# Side-chain replacements in a minibinder against an Actinomycetota toxin

The target was a toxin from Actinomycetota, or possibly one domain of it, and the binder was a 72-residue, three-helix protein.

Target: MRPQWGEVWWCDTVTAGRRPCVVLSRNAAISRLDKVLVVPATTTVRGLESEVELDPDHDAVPRWCVLNLDTPEVLPRSAFSERVGSLSFDRMQQVCRALAAAVDCR

Starting design: MSPEEWILSLSDAEFDRVMAAHVRRMRDKAIRRLAAAERSGMPGEELERFRRKAELFIRVMEAHIEALEAQS

Computed backbone of the complex, before any changes:
Amino acid sequence: MRPQWGEVWWCDTVTAGRRPCVVLSRNAAISRLDKVLVVPATTTVRGLESEVELDPDHDAVPRWCVLNLDTPEVLPRSAFSERVGSLSFDRMQQVCRALAAAVDCR
Amino acid sequence: MSPEEWILSLSDAEFDRVMAAHVRRMRDKAIRRLAAAERSGMPGEELERFRRKAELFIRVMEAHIEALEAQS
Repeated sequence: MRPQWGEVWWCDTVTAGRRPCVVLSRNAAISRLDKVLVVPATTTVRGLESEVELDPDHDAVPRWCVLNLDTPEVLPRSAFSERVGSLSFDRMQQVCRALAAAVDCR
Repeated sequence: MSPEEWILSLSDAEFDRVMAAHVRRMRDKAIRRLAAAERSGMPGEELERFRRKAELFIRVMEAHIEALEAQS
């Protein structure tokens, strides 16, 4: 029902239309501001340390895609339409590593 | 400490501050790119399309920053 950290949801993004997004907010379910930090999935690959490749055979995503942690978005909860599933703990560690690369000025 | 351990070790408030700083860097880069495009000699129709997209992006980044800072 409420988006939680590591979940994959179909979301209406502001600039890129509807796409799968991975929830990065730690307290999204209790946020009274109704704002959730996500990373939208893309098919554009840059080969960066700030990217995580996801595979629908092993990850809860509808298609092969890449998360680009350089470009997170904050979306209202009303933008979340359908839960796809959750990423594994190991995958979320990869996401956190990619996020560290994105924010660490590398 | 590994990079993923560092991210996971942040409090909710620290995490939101780190992310707000990151989004600020994205916004600032977009502002610089728009200024460069305005001086580049880009054709007027192309410049107008670029400017509209950049200004929307900047406004969206500002909204993200505000939301992240309000949550901390």

All structures and effects on binding described here are a prediction model's estimates, and none was measured.

The binder's first helix lay against target Cys96, Arg97, Leu99 and Ala100, while the backbones of binder Ile7 and Leu10 hydrogen-bonded to target Arg26. From the second helix, Phe15, Val18 and Met19 covered a hydrophobic patch including target Leu37, Leu99 and Val103, with binder His22 and Arg25 bonding to nearby target backbone. The third helix ran past target Val14, Val74 and Leu33. Each mutant was made from, and compared with, the best design so far, called the working design.

## 1. E66A and Q71M

Predicted affinity rose with E66A and Q71M, and this became the working design. Binder position 66 made no lasting contact with either side chain. Gln71 had rested on target Leu33, whereas Met71 only grazed target Ser25, Leu33 and Lys35. These contacts explain little, and neither replacement can be credited alone.

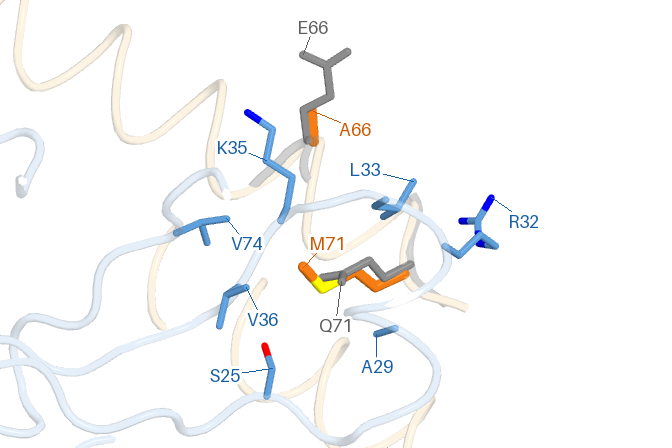
Q71M and E66A near target Ser25, Leu33 and Lys35, with old side chains in gray, new ones in orange and target residues in blue. Here and below, any dashes link polar atoms that lie close in one sampled model; some don't hold up in repeat predictions, and the text doesn't count them.

## 2. S72D

The S72D mutant was predicted to bind worse and was dropped. Neither serine nor aspartate at the binder's C-terminus held a contact with the target, so the interface offers no explanation.

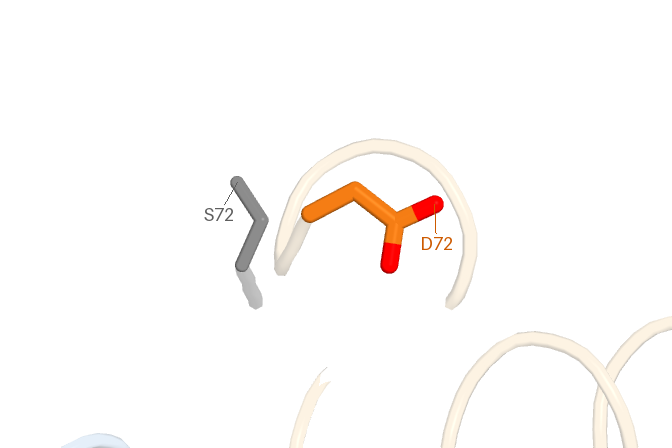
S72D, with no target residue near enough to draw.

## 3. V18M and H22N

V18M with H22N came out far behind in the prediction. Binder Val18 had touched target Val103, while His22 lay among target Pro72, Ala102 and Val103 and bonded to the backbone of target Asp70. The mutant could not be placed reliably. Asparagine may lack the ring's reach, or methionine may crowd the site.

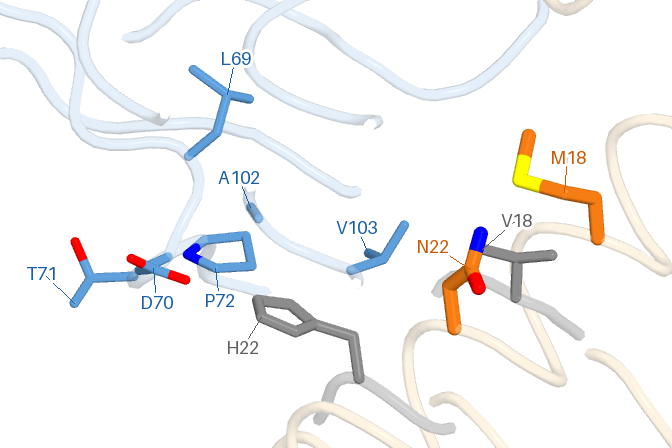
H22N and V18M beside target Asp70, Pro72, Ala102 and Val103.

## 4. L8I and L10Y

Predicted affinity fell sharply with L8I and L10Y. Binder Leu8 had packed against target Trp5 and Cys96, and Leu10, in the following loop, offered its backbone to target Arg26. No dependable binding mode emerged, leaving open whether the earlier branching of isoleucine or the bulk of tyrosine was responsible.

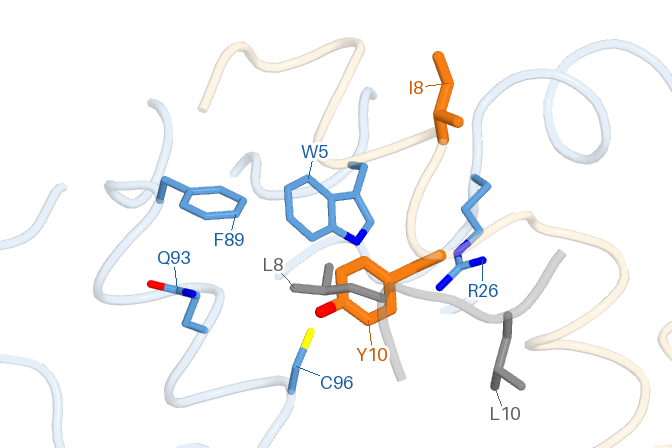
L8I and L10Y, laid onto the earlier pose, near target Trp5, Arg26 and Cys96.

## 5. L10E

L10E alone was predicted to bind far worse, again without a well-defined complex. Glutamate has the same backbone groups to offer target Arg26, so the binder's leucine side chain presumably mattered indirectly, perhaps by holding the loop in shape.

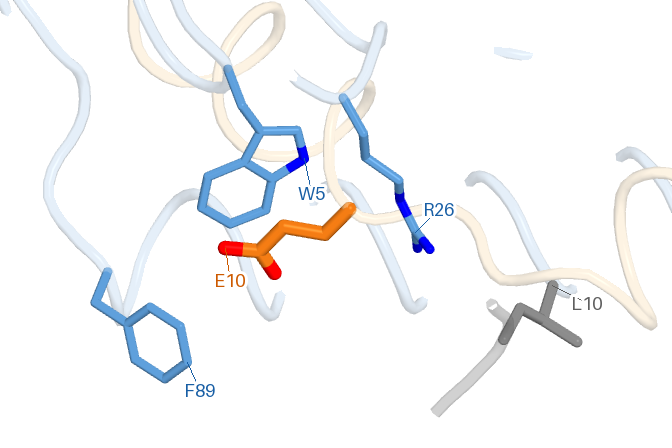
L10E, laid onto the earlier pose, near target Trp5, Arg26 and Phe89.

## 6. L8A

With L8A, predicted affinity fell. Binder Ala8 merely brushed target Arg26, giving up leucine's contacts with target Trp5 and Cys96, and binder Phe15 lost target Leu24. A methyl group was probably too short to cover this hydrophobic spot.

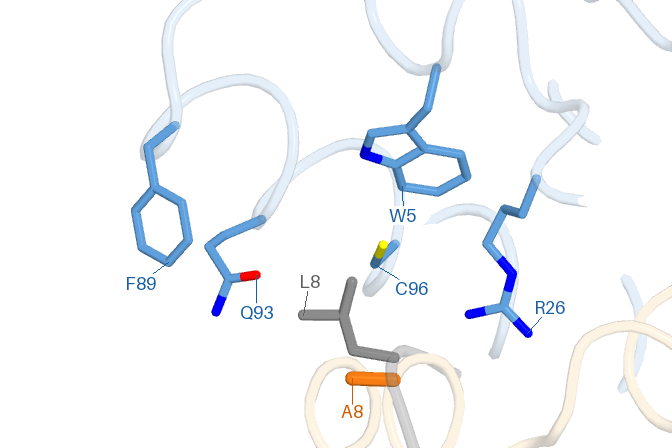
L8A near target Trp5, Arg26 and Cys96.

## 7. E4A and R25Y

The mutant carrying E4A and R25Y came out far behind in the prediction. Binder Ala4 still touched target Gln93, Cys96 and Arg97 but could not form glutamate's salt bridge to the last of these. Binder Tyr25 removed a like-charge pairing with target Arg106, yet lost arginine's hydrogen bond to the target Val103 backbone. Binder Phe15 and Met19 also shed contacts. Either missing polar interaction could have contributed.

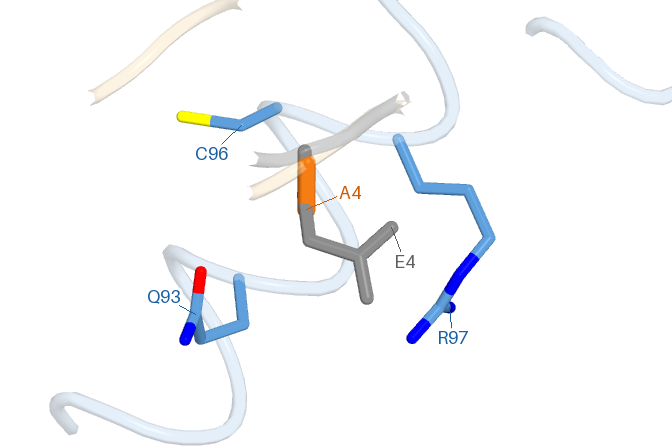
E4A beside target Gln93, Cys96 and Arg97.

## 8. L10E and V60M

Combining L10E with V60M brought a large fall in predicted affinity. The complex was too uncertain to show whether binder Met60 kept valine's contact with target Val14. Since L10E alone had already fared very badly, this says little about position 60.

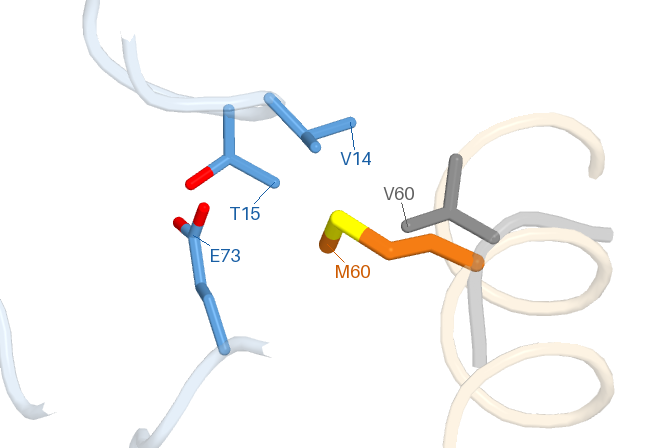
V60M, laid onto the earlier pose, near target Val14, Thr15 and Glu73.

## 9. F57K

F57K was predicted to bind better and was carried forward. Binder Phe57 had no persistent target contact, Lys57 only skimmed target Thr15, and binder Met26 lost target Thr71. The contacts do not account for the gain, though lysine may suit the interface's edge better than an aromatic ring.

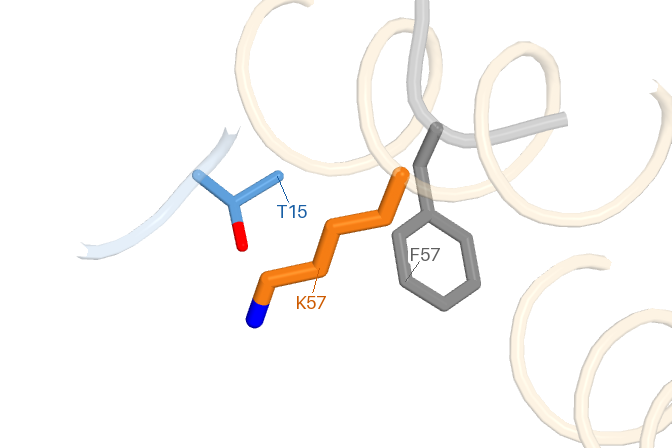
F57K near target Thr15.

## 10. V18F and R25N

Predicted affinity fell steeply for V18F with R25N. Binder Phe18 reached target Leu99 as well as Val103, but the short Asn25 lost the bond to the target Val103 backbone. The binder shifted: its Trp6 left target Ala100 and Val103, and its Ile7 released target Arg26, which gained a salt bridge to binder Asp16. The larger ring may have wedged the first helix away, although its effect was not isolated.

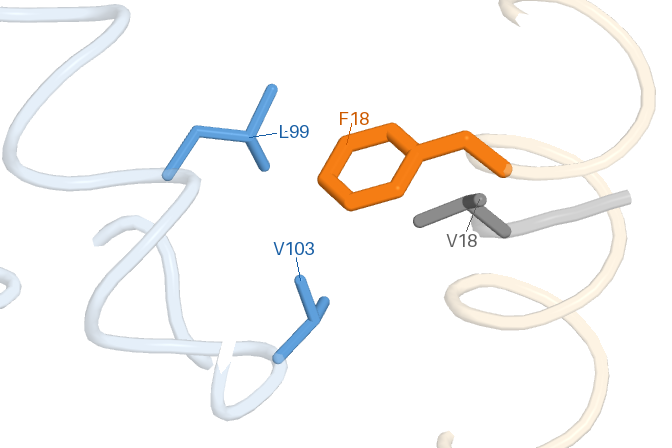
V18F beside target Leu99 and Val103.

## 11. H22R and M71F

H22R together with M71F was predicted to bind far worse. In the working design, binder His22 bonded to the backbone of target Leu69 and Asp70, and binder Met71 rested on target Leu33. The mutant had no trustworthy placement. Long, charged arginine may fit the histidine site poorly, but phenylalanine could also be responsible.

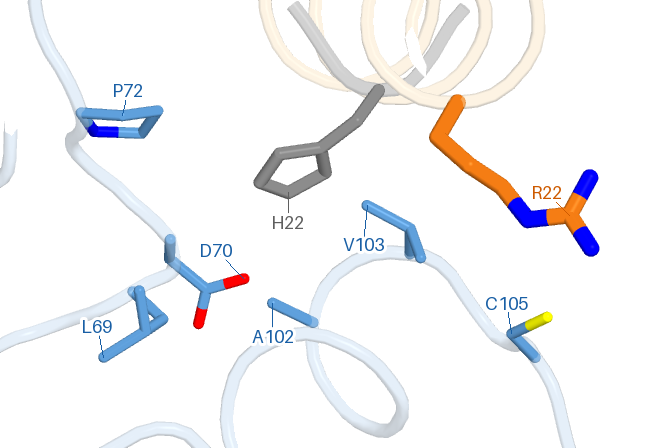
H22R among target Leu69, Asp70, Pro72, Ala102 and Val103.

## 12. S11W

The single replacement S11W came out far behind in the prediction. Binder Ser11 had only lightly touched target Arg26, yet with tryptophan no clear binding mode remained. The indole may have been too bulky for this loop, or serine may have been needed to cap the binder's second helix.

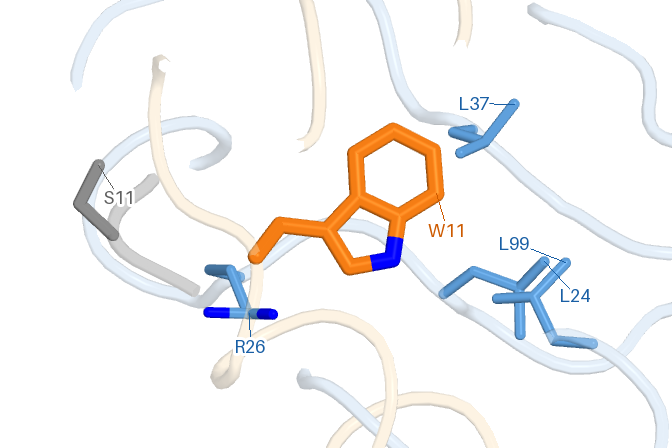
S11W, laid onto the earlier pose, near target Leu24, Arg26, Leu37 and Leu99.

## 13. K57D and L68M

K57D and L68M lowered predicted affinity greatly. Binder Asp57 stayed peripheral, grazing target Val14 and Thr15, while Met68 lost leucine's hold on target Leu37 and Val74. Binder Phe15, Met19 and His22 lost interactions too. Looser hydrophobic packing is a plausible cause, but the charge reversal cannot be excluded.

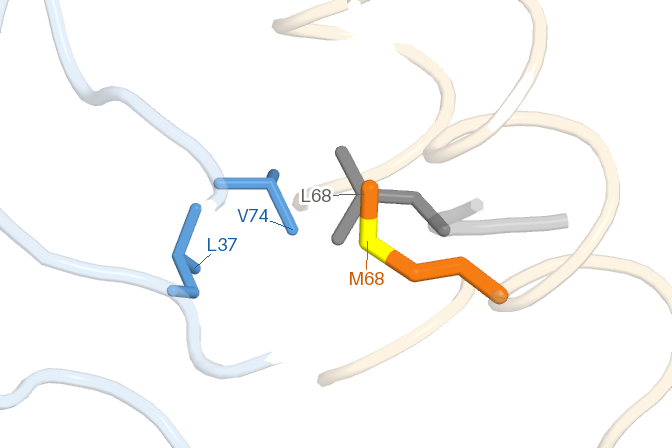
L68M near target Leu37 and Val74.

## 14. F15L and M26Q

Predicted affinity rose with F15L and M26Q, giving a new working design. Binder Phe15 had touched target Leu24, Arg26, Leu37 and Leu99, of which Leu15 kept only Arg26. Binder Gln26 lay against target Asp70, as methionine had. Binder His22 lost its bond to target Asp70, and binder Leu68 left target Leu37. Fewer contacts hardly explain a gain. Leucine may have relieved crowding, or glutamine may have suited its polar neighbour.

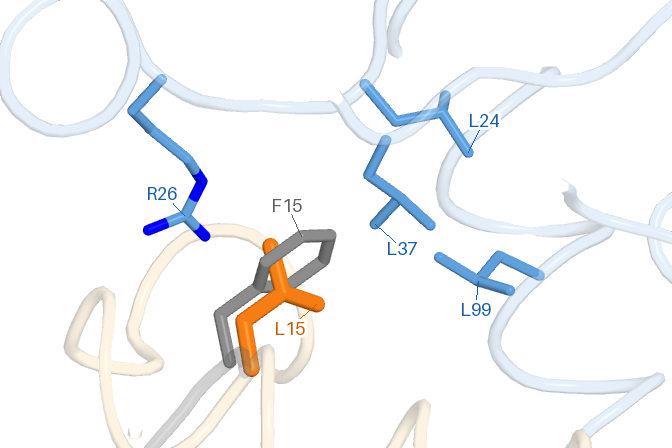
F15L near target Leu24, Arg26, Leu37 and Leu99.

## 15. E4F and I7F

The E4F and I7F mutant was predicted to bind worse. Both new rings reached target Trp5, and binder Phe4 also met target Phe89. However, the salt bridge to target Arg97 and position 7's backbone bond to target Arg26 disappeared, while binder Leu8 lost target Trp5 and Cys96. The added aromatic packing apparently did not repay these losses.

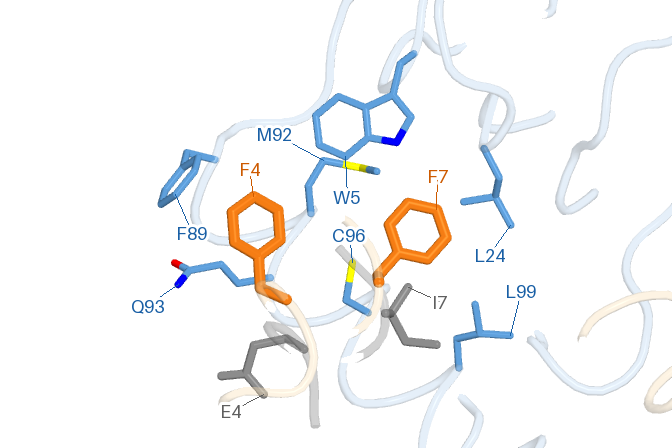
I7F and E4F near target Trp5, Phe89, Cys96 and Leu99.

## 16. L15M and H22W

L15M with H22W finished far behind in the prediction. Binder Met15 scarcely touched target Arg26, on which leucine had rested. Binder Trp22 extended to target Leu24, Leu37 and Leu99 but lacked histidine's bond to the target Leu69 backbone. The binder moved, and its Ile7 and Leu10 both lost their bonds to target Arg26. The indole may have found room only by displacing the binder, though methionine's share is unknown.

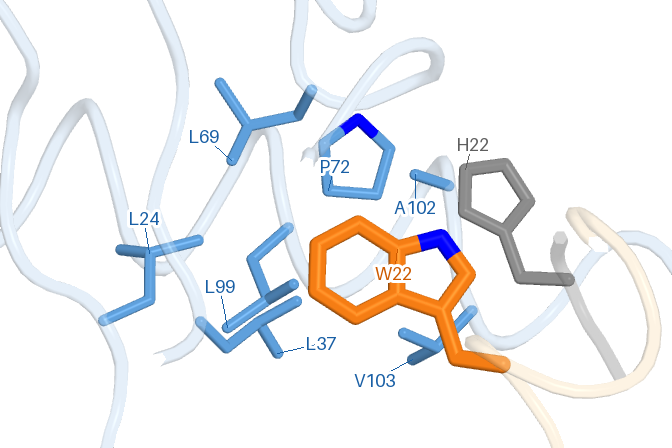
H22W among target Leu24, Leu37, Leu69, Pro72, Leu99 and Val103.

## The final design

Mutant 14 was the best overall, carrying F15L, M26Q, F57K, E66A and Q71M. Its interface was confidently modelled, and it was predicted to bind far better than the starting design.

Final design: MSPEEWILSLSDAELDRVMAAHVRRQRDKAIRRLAAAERSGMPGEELERFRRKAELKIRVMEAHIAALEAMS

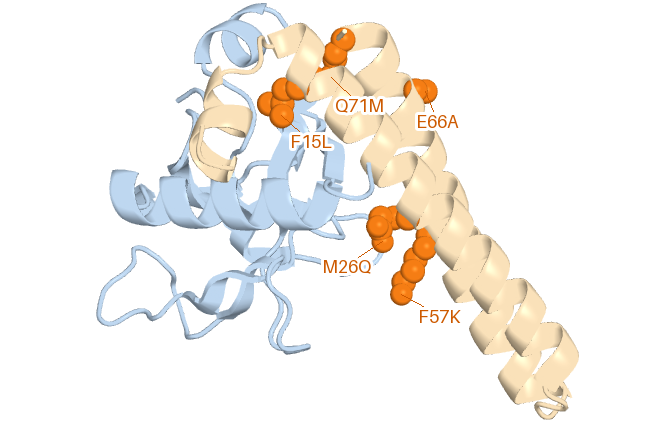
The final complex, with the target in pale blue, the binder in pale orange and side chains that differ from the start as orange spheres.

## What this target wants from a binder

The predictions favor hydrophobic side chains of moderate size on the target surface formed by Trp5, Leu37, Cys96, Leu99 and Val103, supplied here by binder Ile7, Leu8, Val18 and Met19, with binder Trp6 alongside. On the third helix, binder Val60, His64 and Leu68 cover target Val14 and Val74.

They also favor keeping the surrounding polar anchors: binder Glu4 paired with target Arg97, His22 and Arg25 bonded to target backbone, and the Ile7 and Leu10 backbones plus Asp12 engaging target Arg26. Every mutant that changed position 4, 18, 22 or 25 fell behind, although each carried a second replacement.

The clearest things to avoid, from single replacements, are alanine at binder position 8, glutamate at 10, tryptophan at 11 and aspartate at 72. Added aromatic bulk never came out ahead, even when it reached more target residues. The predicted gains came instead from lysine at the peripheral position 57, alanine at 66 with methionine at 71, and leucine at 15 with glutamine at 26.